Fitting a minibinder to an acidic and aromatic site on a nucleotidyltransferase family protein

This site posed two chemical problems at once. One side was rich in carboxylates, which are costly to bury without charged or hydrogen-bonding partners. Beside it lay aromatic rings offering nonpolar surface. A 74-residue helical minibinder had to span both.

Target: MRTGRLAVTEQLDALRAALNRNELLVEVLNRATEFDLPGWYLTGGCLFQTVWNVVTGRPPADGIKDYDLFYFDDSDLSREAENAVVEAGAQLFGDLPAVVEICNEARVHLWYQDSFAVSCEPHSSTEAAIDSFAATTCCLGVRRTGAGDWRIYAPHGLADVFNLVVRPNPVLAPRHVYETKTRRWREKWPELAVLPWPDEDR

Starting binder: MKKKTKEEKKASLERQKRKTLKRFLNILGDLDSNPKAKAKYDKHTAFFDELIEKAENLSDDEIEERIKEFYKEN

Predicted starting complex, target first:
């Protein structure tokens, strides 16, 4: 009889197998390992869209535009410091046919305040930023150690992403962000079962 | 002391524009229903489009100063 831990282990192996089929993603991950930004994870659409492509029999990289590379460095929160990292990344990733989006997740609250007049508590880590994605299905991060071992951050597990279930995460992102993103995702992956955003109390 | 080519200056500004506008969409979603957010989105778009157009005639320092000034005001 298998326990839930063994089922989780098989899901982690399945994730690694699916992601390895996206050769561009693997190359981004290898170079991100060399870059070795503090607290870094490859995250966002490139992870769950690769899984969706593989599960639905599409080319693994099909329709994937952005490869999100999050890091956490609160030693200098200036825009200039973040942009210097972005420009170093452009040198490192510039010959790839991928848009590698590099973001310092220590700056998110400043970015919300400065640009949108929306309150946001400072994140304490890259993991905290991943926890705030609009769907729990999308709360995924991968990195590699200097020894080459994979580290997978999946606080809500992997069942939803492999079962094509999109589940809302109403902790930071507003309802209309979830609805706009999930509507666009269903245009490409009509197999997705998008769960409704929870109703607010009156 | 590395000088950016015309193409490198434009690529750098396109990255900054893309990153900024993606952040707008990640926070605000559907801009049609939020006129204040739409106005900020359009102002950032116009700023970066003008800067990209003029970039070949500006030094790297002039570009950075314009970006700093924009974010102080917006």
């Amino acid at each position: 009889m298998r326990t839930g831990r063994l089922a989780v282990t098989e899901q982690l192996d399945a994730l690694r197998a699916a992601l390895n089929r996206n050769e561009l993603l693997v190359e981004v991950l290898n170079r991100a390992t060399e870059f070795d930004l503090p607290g870094w994870y490859l995250t966002g659409g490139c992870l769950f869209q690769t899984v969706w492509n593989v599960v639905t029999g599409r080319p693994p990289a099909d329709g994937i535009k952005d490869y999100d590379l999050f890091y956490f460095d609160d030693s200098d929160l200036s825009r200039e410091a973040e942009n210097a990292v972005v420009e170093a990344g452009a040198q490192l990733f510039g010959d790839l046919p991928a848009v590698v989006e590099i973001c310092n997740e220590a700056r998110v609250h400043l970015w919300y305040q400065d640009s949108f007049a929306v309150s946001c508590e400072p994140h304490s880590s890259t993991e905290a930023a991943i926890d705030s994605f609009a769907a729990t299905t999308c709360c995924l991060g991968v990195r590699r150690t200097g020894a080459g071992d994979w580290r997978i951050y999946a606080p809500h597990g992997l069942a939803d992403v492999f079962n094509l279930v999109v589940r809302p995460n109403p902790v930071l992102a507003p309802r209309h962000v979830y609805e706009t993103k999930t509507r666009r995702w269903r245009e490409k992956w009509p197999e997705l079962a998008v769960l409704p955003w929870p109703d607010e109390d009156r | 002391m590395k000088k950016k080519t015309k193409e490198e200056k434009k690529a750098s500004l396109e990255r900054q524009k893309r990153k900024t506008l993606k952040r707008f969409l990640n926070i605000l979603g559907d801009l049609d229903s939020n006129p204040k957010a739409k106005a900020k989105y359009d102002k950032h778009t116009a700023f970066f489009d003008e800067l990209i157009e003029k970039a070949e005639n500006l030094s790297d320092d002039e570009i950075e100063e314009r970006i700093k000034e924009f974010y102080k005001e917006n």

All structures and binding effects here came from computationally evaluating modelled interfaces, and none was measured. Each step was compared with the baseline, the best design up to that point. Substitutions always refer to the binder.

Step 1 was D30→L, at a loop aspartate that only grazed the target's H176 and T180. Given leucine there, the binder was predicted to bind far worse, and it was not kept. No reliable pose emerged. So slight a contact does not explain the loss, though a greasy side chain may have suited the loop poorly.

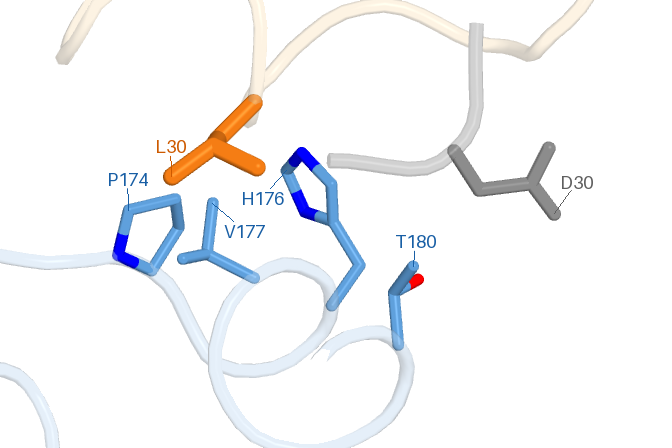
D30→L overlaid on the baseline pose near target H176 and T180, with the old side chain gray, the new one orange and target residues blue. Throughout, dashed lines are the polar contacts of just the one model drawn; only those that persist from model to model count as bonds in the text.

Step 2 combined K2→F, R18→K and D30→L. K2 had no steady contact, while R18, in helix 1, formed salt bridges with target D66 and E101 and lay against V99. The variant looked like a far worse binder in the model and could not be placed with confidence. D30→L had done as badly alone, so this said little about the other two.

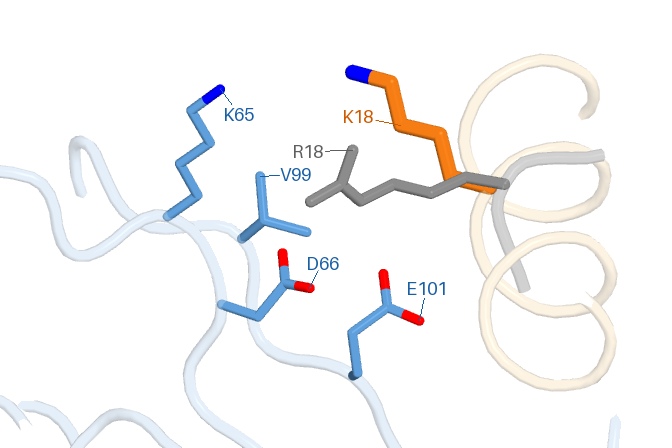
R18→K overlaid on the baseline pose near target D66, V99 and E101.

Step 3 was R15→K. This helix 1 arginine paired with target E87 and rested on A90. With lysine, the variant was expected to fall far short of the baseline, and its pose was uncertain. The charge was unchanged, so arginine's reach and its flat guanidinium, which can make paired hydrogen bonds to a carboxylate, probably mattered.

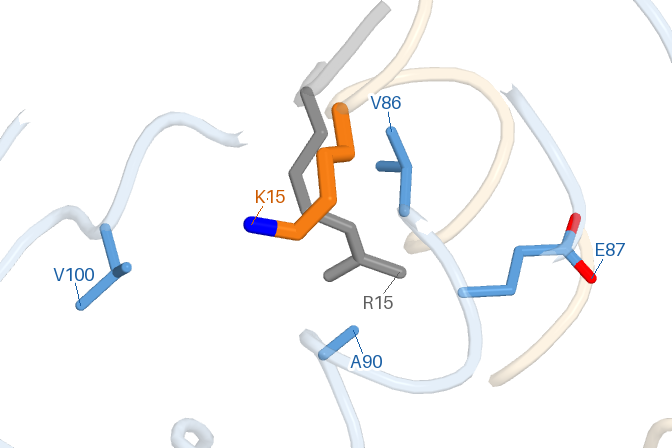
R15→K with target V86, E87 and A90.

Step 4 brought K22→A, F24→W and L28→F, all in helix 1. K22 bridged to target D66 and D68, F24 and L28 leaned on target F116, and the L28 backbone hydrogen-bonded to H176. With all three, predicted binding was far worse, with no dependable arrangement. Lost salt bridges or crowding around F116 could have been responsible, but the effects were inseparable.

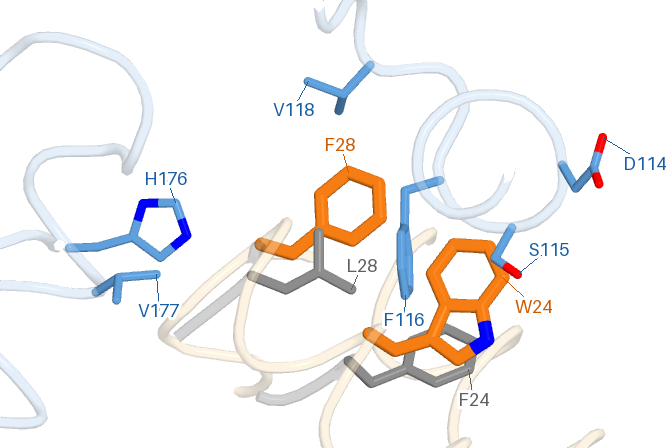
L28→F and F24→W overlaid on the baseline pose near target S115, F116 and H176.

Step 5 tried R15→V, R18→K and G29→I. The arginines held target E87, D66 and E101, and the loop glycine brushed target H176, V177 and T180. This looked like a much poorer binder computationally, and it found no convincing pose. Losing R15 may have been enough, as in step 3, although isoleucine would also restrict the loop's backbone.

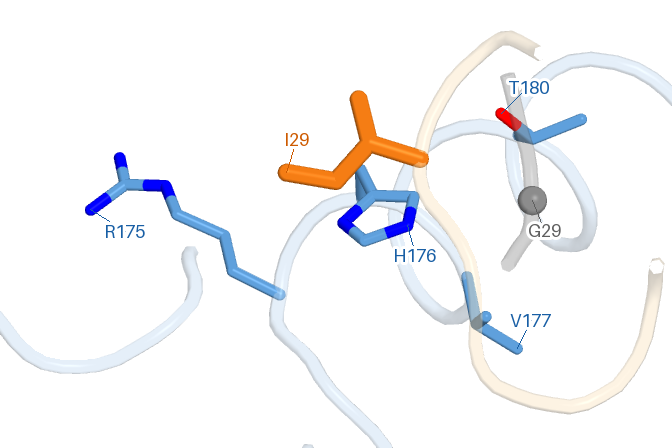
G29→I overlaid on the baseline pose near target H176, V177 and T180.

Step 6 made K4→F, S12→E and R23→H. K4 hardly reached target E87, while S12 hydrogen-bonded to it. R23, in helix 1, paired with target E82 and lay on W111, close to the like-charged R107. The variant was expected to trail the baseline badly, and its placement was unresolved. Possible causes included a new carboxylate facing E87 and a shorter, mostly neutral side chain at 23.

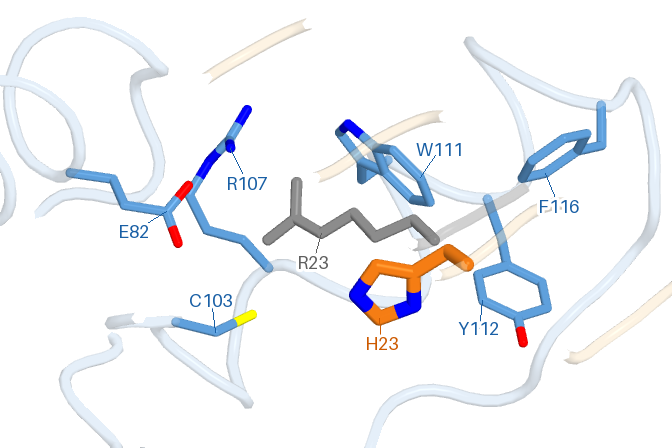
R23→H with target E82, R107 and W111.

Step 7 paired R23→I with E64→K. Besides R23's contacts with target E82 and W111, this involved a helix 3 glutamate sitting near target E80. The binder was predicted to bind far worse with these, and no trustworthy pose resulted. On paper both substitutions relieved a repulsion, but losing the arginine's contacts may have cost more.

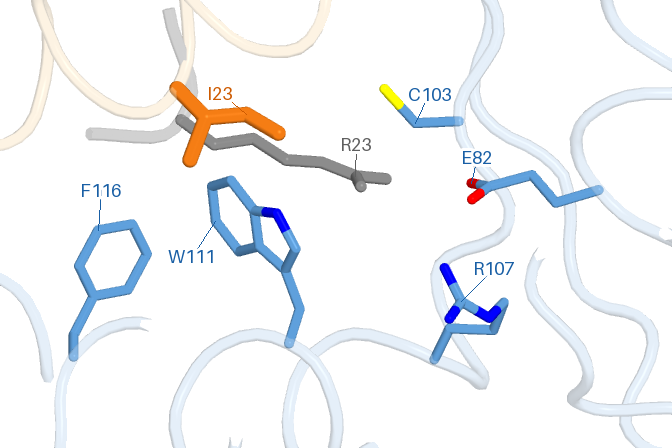
R23→I overlaid on the baseline pose near target E82, R107 and W111.

Step 8 was D30→Q, again at the loop residue skimming target H176 and T180. The variant looked neither better nor worse in predicted binding, so the starting design remained the baseline. Q30 made no lasting contact. Elsewhere, binder K19 and K68 lost their salt bridges and K40 its hydrogen bond. Set against leucine, this suggested that position 30 could do without its negative charge if it stayed polar.

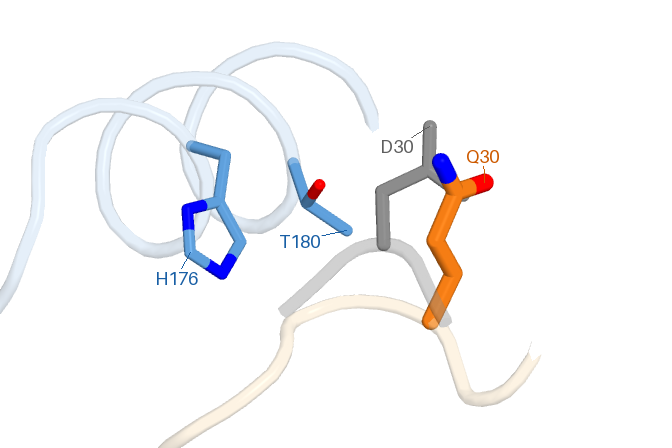
D30→Q with target H176 and T180.

Step 9 was L28→Y, replacing the leucine that touched target F116 and bonded through its backbone to H176. Given tyrosine, the binder was expected to fall well below the baseline, and the model could not settle its position. One possibility was that the hydroxyl ended up in nonpolar surroundings without a partner.

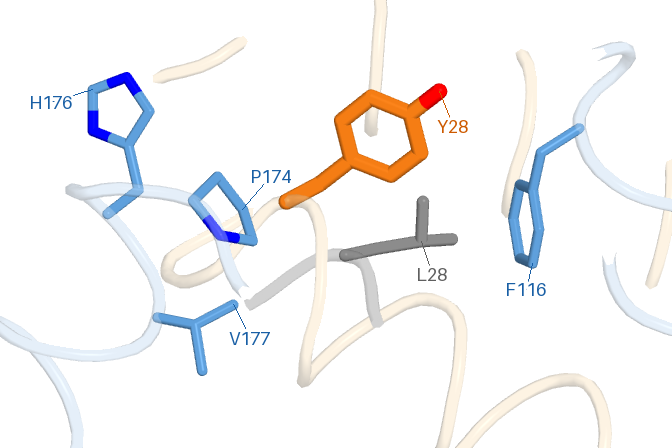
L28→Y with target F116, P174, H176 and V177.

Step 10 was K22→L, at the lysine bridging target D66 and D68. With leucine, predicted binding was worse, though less drastically than in step 9, and the pose was again unreliable. Leucine, like the alanine of step 4, could not pair with those aspartates, which probably explained the drop.

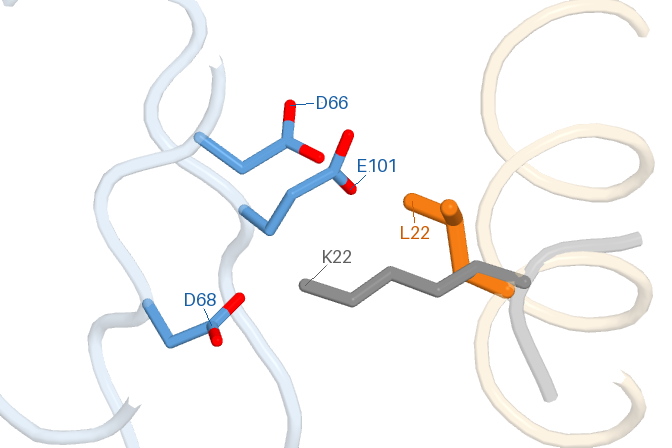
K22→L with target D66, D68 and E101.

Step 11 joined D30→L with K40→R. D30 lay at the fringe of the site, and K40, in helix 2, touched target S115 and hydrogen-bonded to its backbone. The variant looked far weaker in the prediction and lacked a credible pose. Arginine at 40 evidently did not rescue D30→L, but its own effect remained unknown.

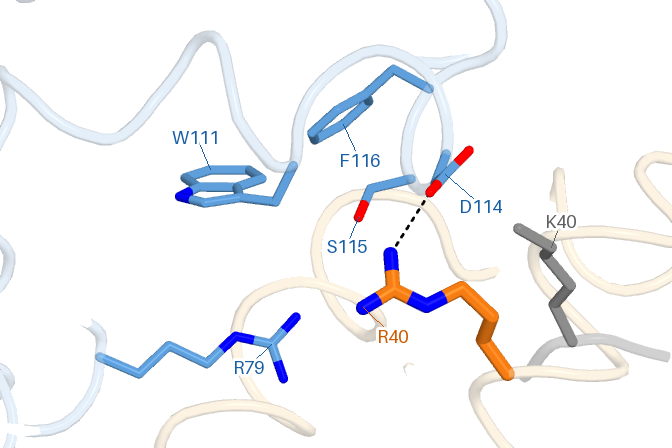
K40→R with target D114, S115 and F116.

Step 12 introduced K19→Y, E64→H and N74→Y. K19, in helix 1, paired with target E82 and hydrogen-bonded to the I102 backbone. E64 was near target E80, and the terminal N74 just reached target D114. The variant was expected to lag far behind the baseline, with no clear docking position. Removing the cation at 19 was a plausible cause, though not an isolated one.

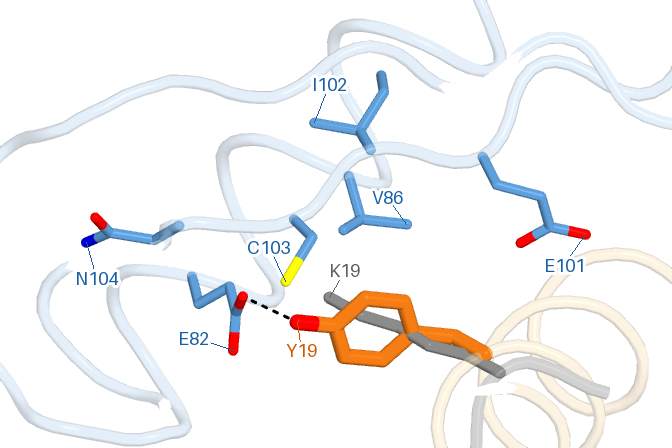
K19→Y with target E82, V86 and I102.

Step 13 combined D30→R and K68→Y. D30 had only its glancing contacts, whereas K68, in helix 3, lay against target E80 in a salt bridge. Given both, the binder was predicted to bind much worse and could not be positioned reliably. Either the charge reversal in the loop or the bulky ring beside E80 might have been the reason.

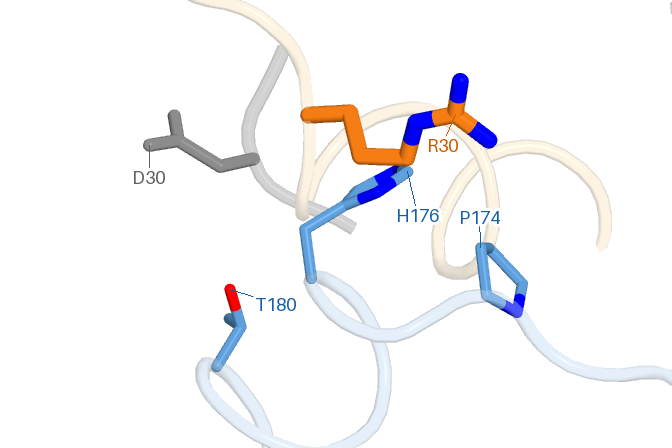
D30→R overlaid on the baseline pose near target P174, H176 and T180.

Step 14 was L28→F alone, at the leucine contacting target F116 and H176. The variant looked like a better binder in the model and became the baseline. F28 still sat against F116, although the backbone bond to H176 disappeared, as did binder K40's contacts with target S115. Ring-on-ring packing likely paid for those losses. The contrast with tyrosine pointed to the hydroxyl, rather than ring size, as the trouble in step 9. It also suggested that K22→A or F24→W had masked a useful substitution in step 4.

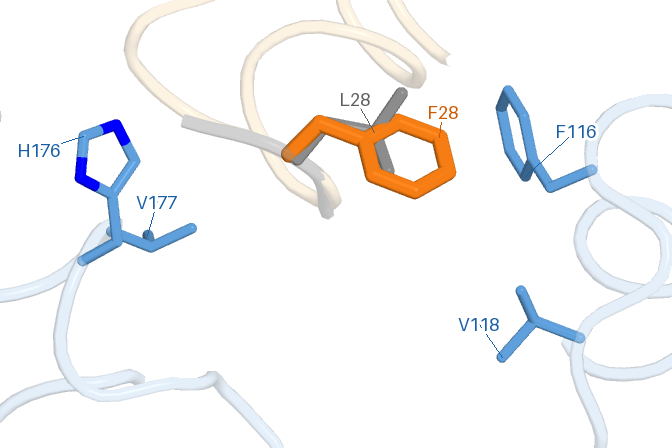
L28→F with target F116, V118, H176 and V177.

Step 15 added K19→R, F24→Y and I27→F, all in helix 1. In this baseline K19 engaged target E82, C103 and the I102 backbone, F24 touched target F116, and I27 touched Y112 and F116. The variant was expected to surpass the baseline, and all three were carried forward with F28.

R19 kept the bonds to target E82 and I102 and now rested on V86, while Y24 moved to target S115. F27 retained target Y112 and F116, reached V118 and P174, and made a backbone hydrogen bond to H176. Binder R18 lost target V99, and binder N26 lost its bond to target K181. Fuller filling of the nonpolar patch was a reasonable explanation, but no single substitution could be credited.

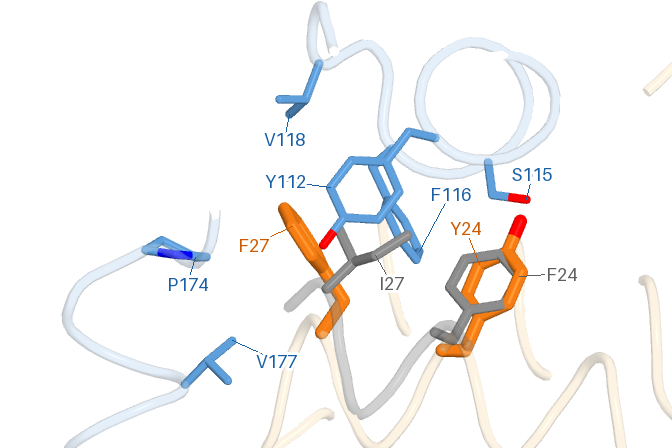
I27→F and F24→Y with target Y112, S115, F116, V118 and P174.

Step 16 made N34→F and K68→N. The loop residue N34 had no consistent partner, and K68 formed its salt bridge with target E80. With this pair, the binder was predicted to bind better, and both were kept. F34 settled against target H176, N68 hydrogen-bonded to target R79 and E80, and binder F27 let go of target V118. The new ring contact may have helped, as may a neutral amide able to serve both an acid and a base, but they were not tested separately.

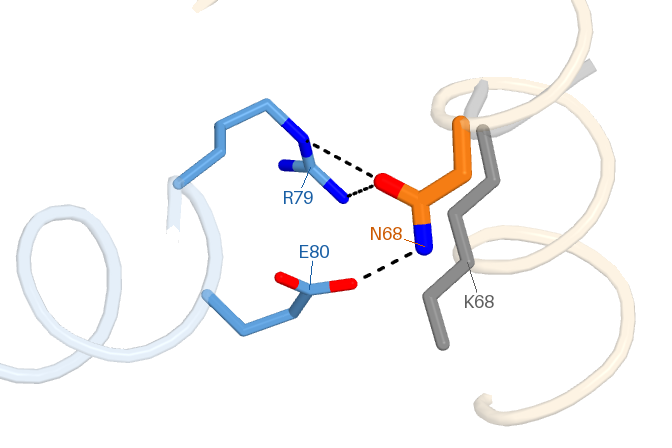
K68→N with target R79 and E80.

That variant was the best overall, carrying K19→R, F24→Y, I27→F, L28→F, N34→F and K68→N. It had a confidently modelled interface and was predicted to bind far better than the starting design.

Final binder: MKKKTKEEKKASLERQKRRTLKRYLNFFGDLDSFPKAKAKYDKHTAFFDELIEKAENLSDDEIEERINEFYKEN

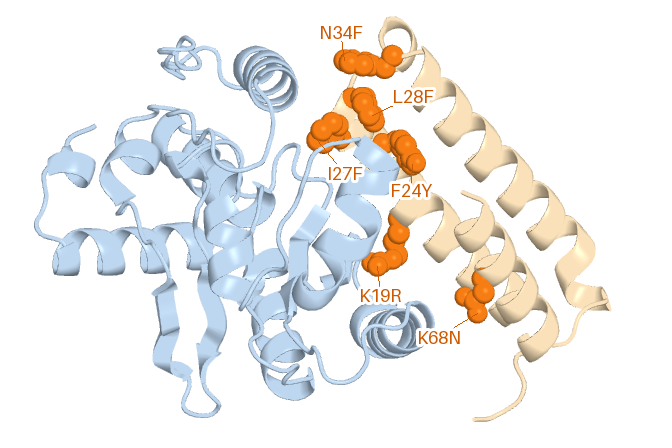
The whole final complex, with the target pale blue, the binder pale orange and the side chains that differ from the start as orange spheres.

For this target, the predictions favored a first helix presenting long cations to the acids: binder R15 to target E87, R18 to E101, R19 to E82 and K22 to D66, with R23 lying on W111. Farther along they favored aromatics, with binder F27 and F28 around target F116, Y24 on S115 and F34 on H176. Helix 3 covered target R79 and E80, where the best design used a small polar side chain at 68. The evidence was most direct for arginine at 15, lysine at 22 and phenylalanine at 28, since those positions were tested singly. The same single changes argued against lysine at 15, a nonpolar residue at 22, tyrosine at 28 and leucine at loop position 30, where aspartate or glutamine was tolerated.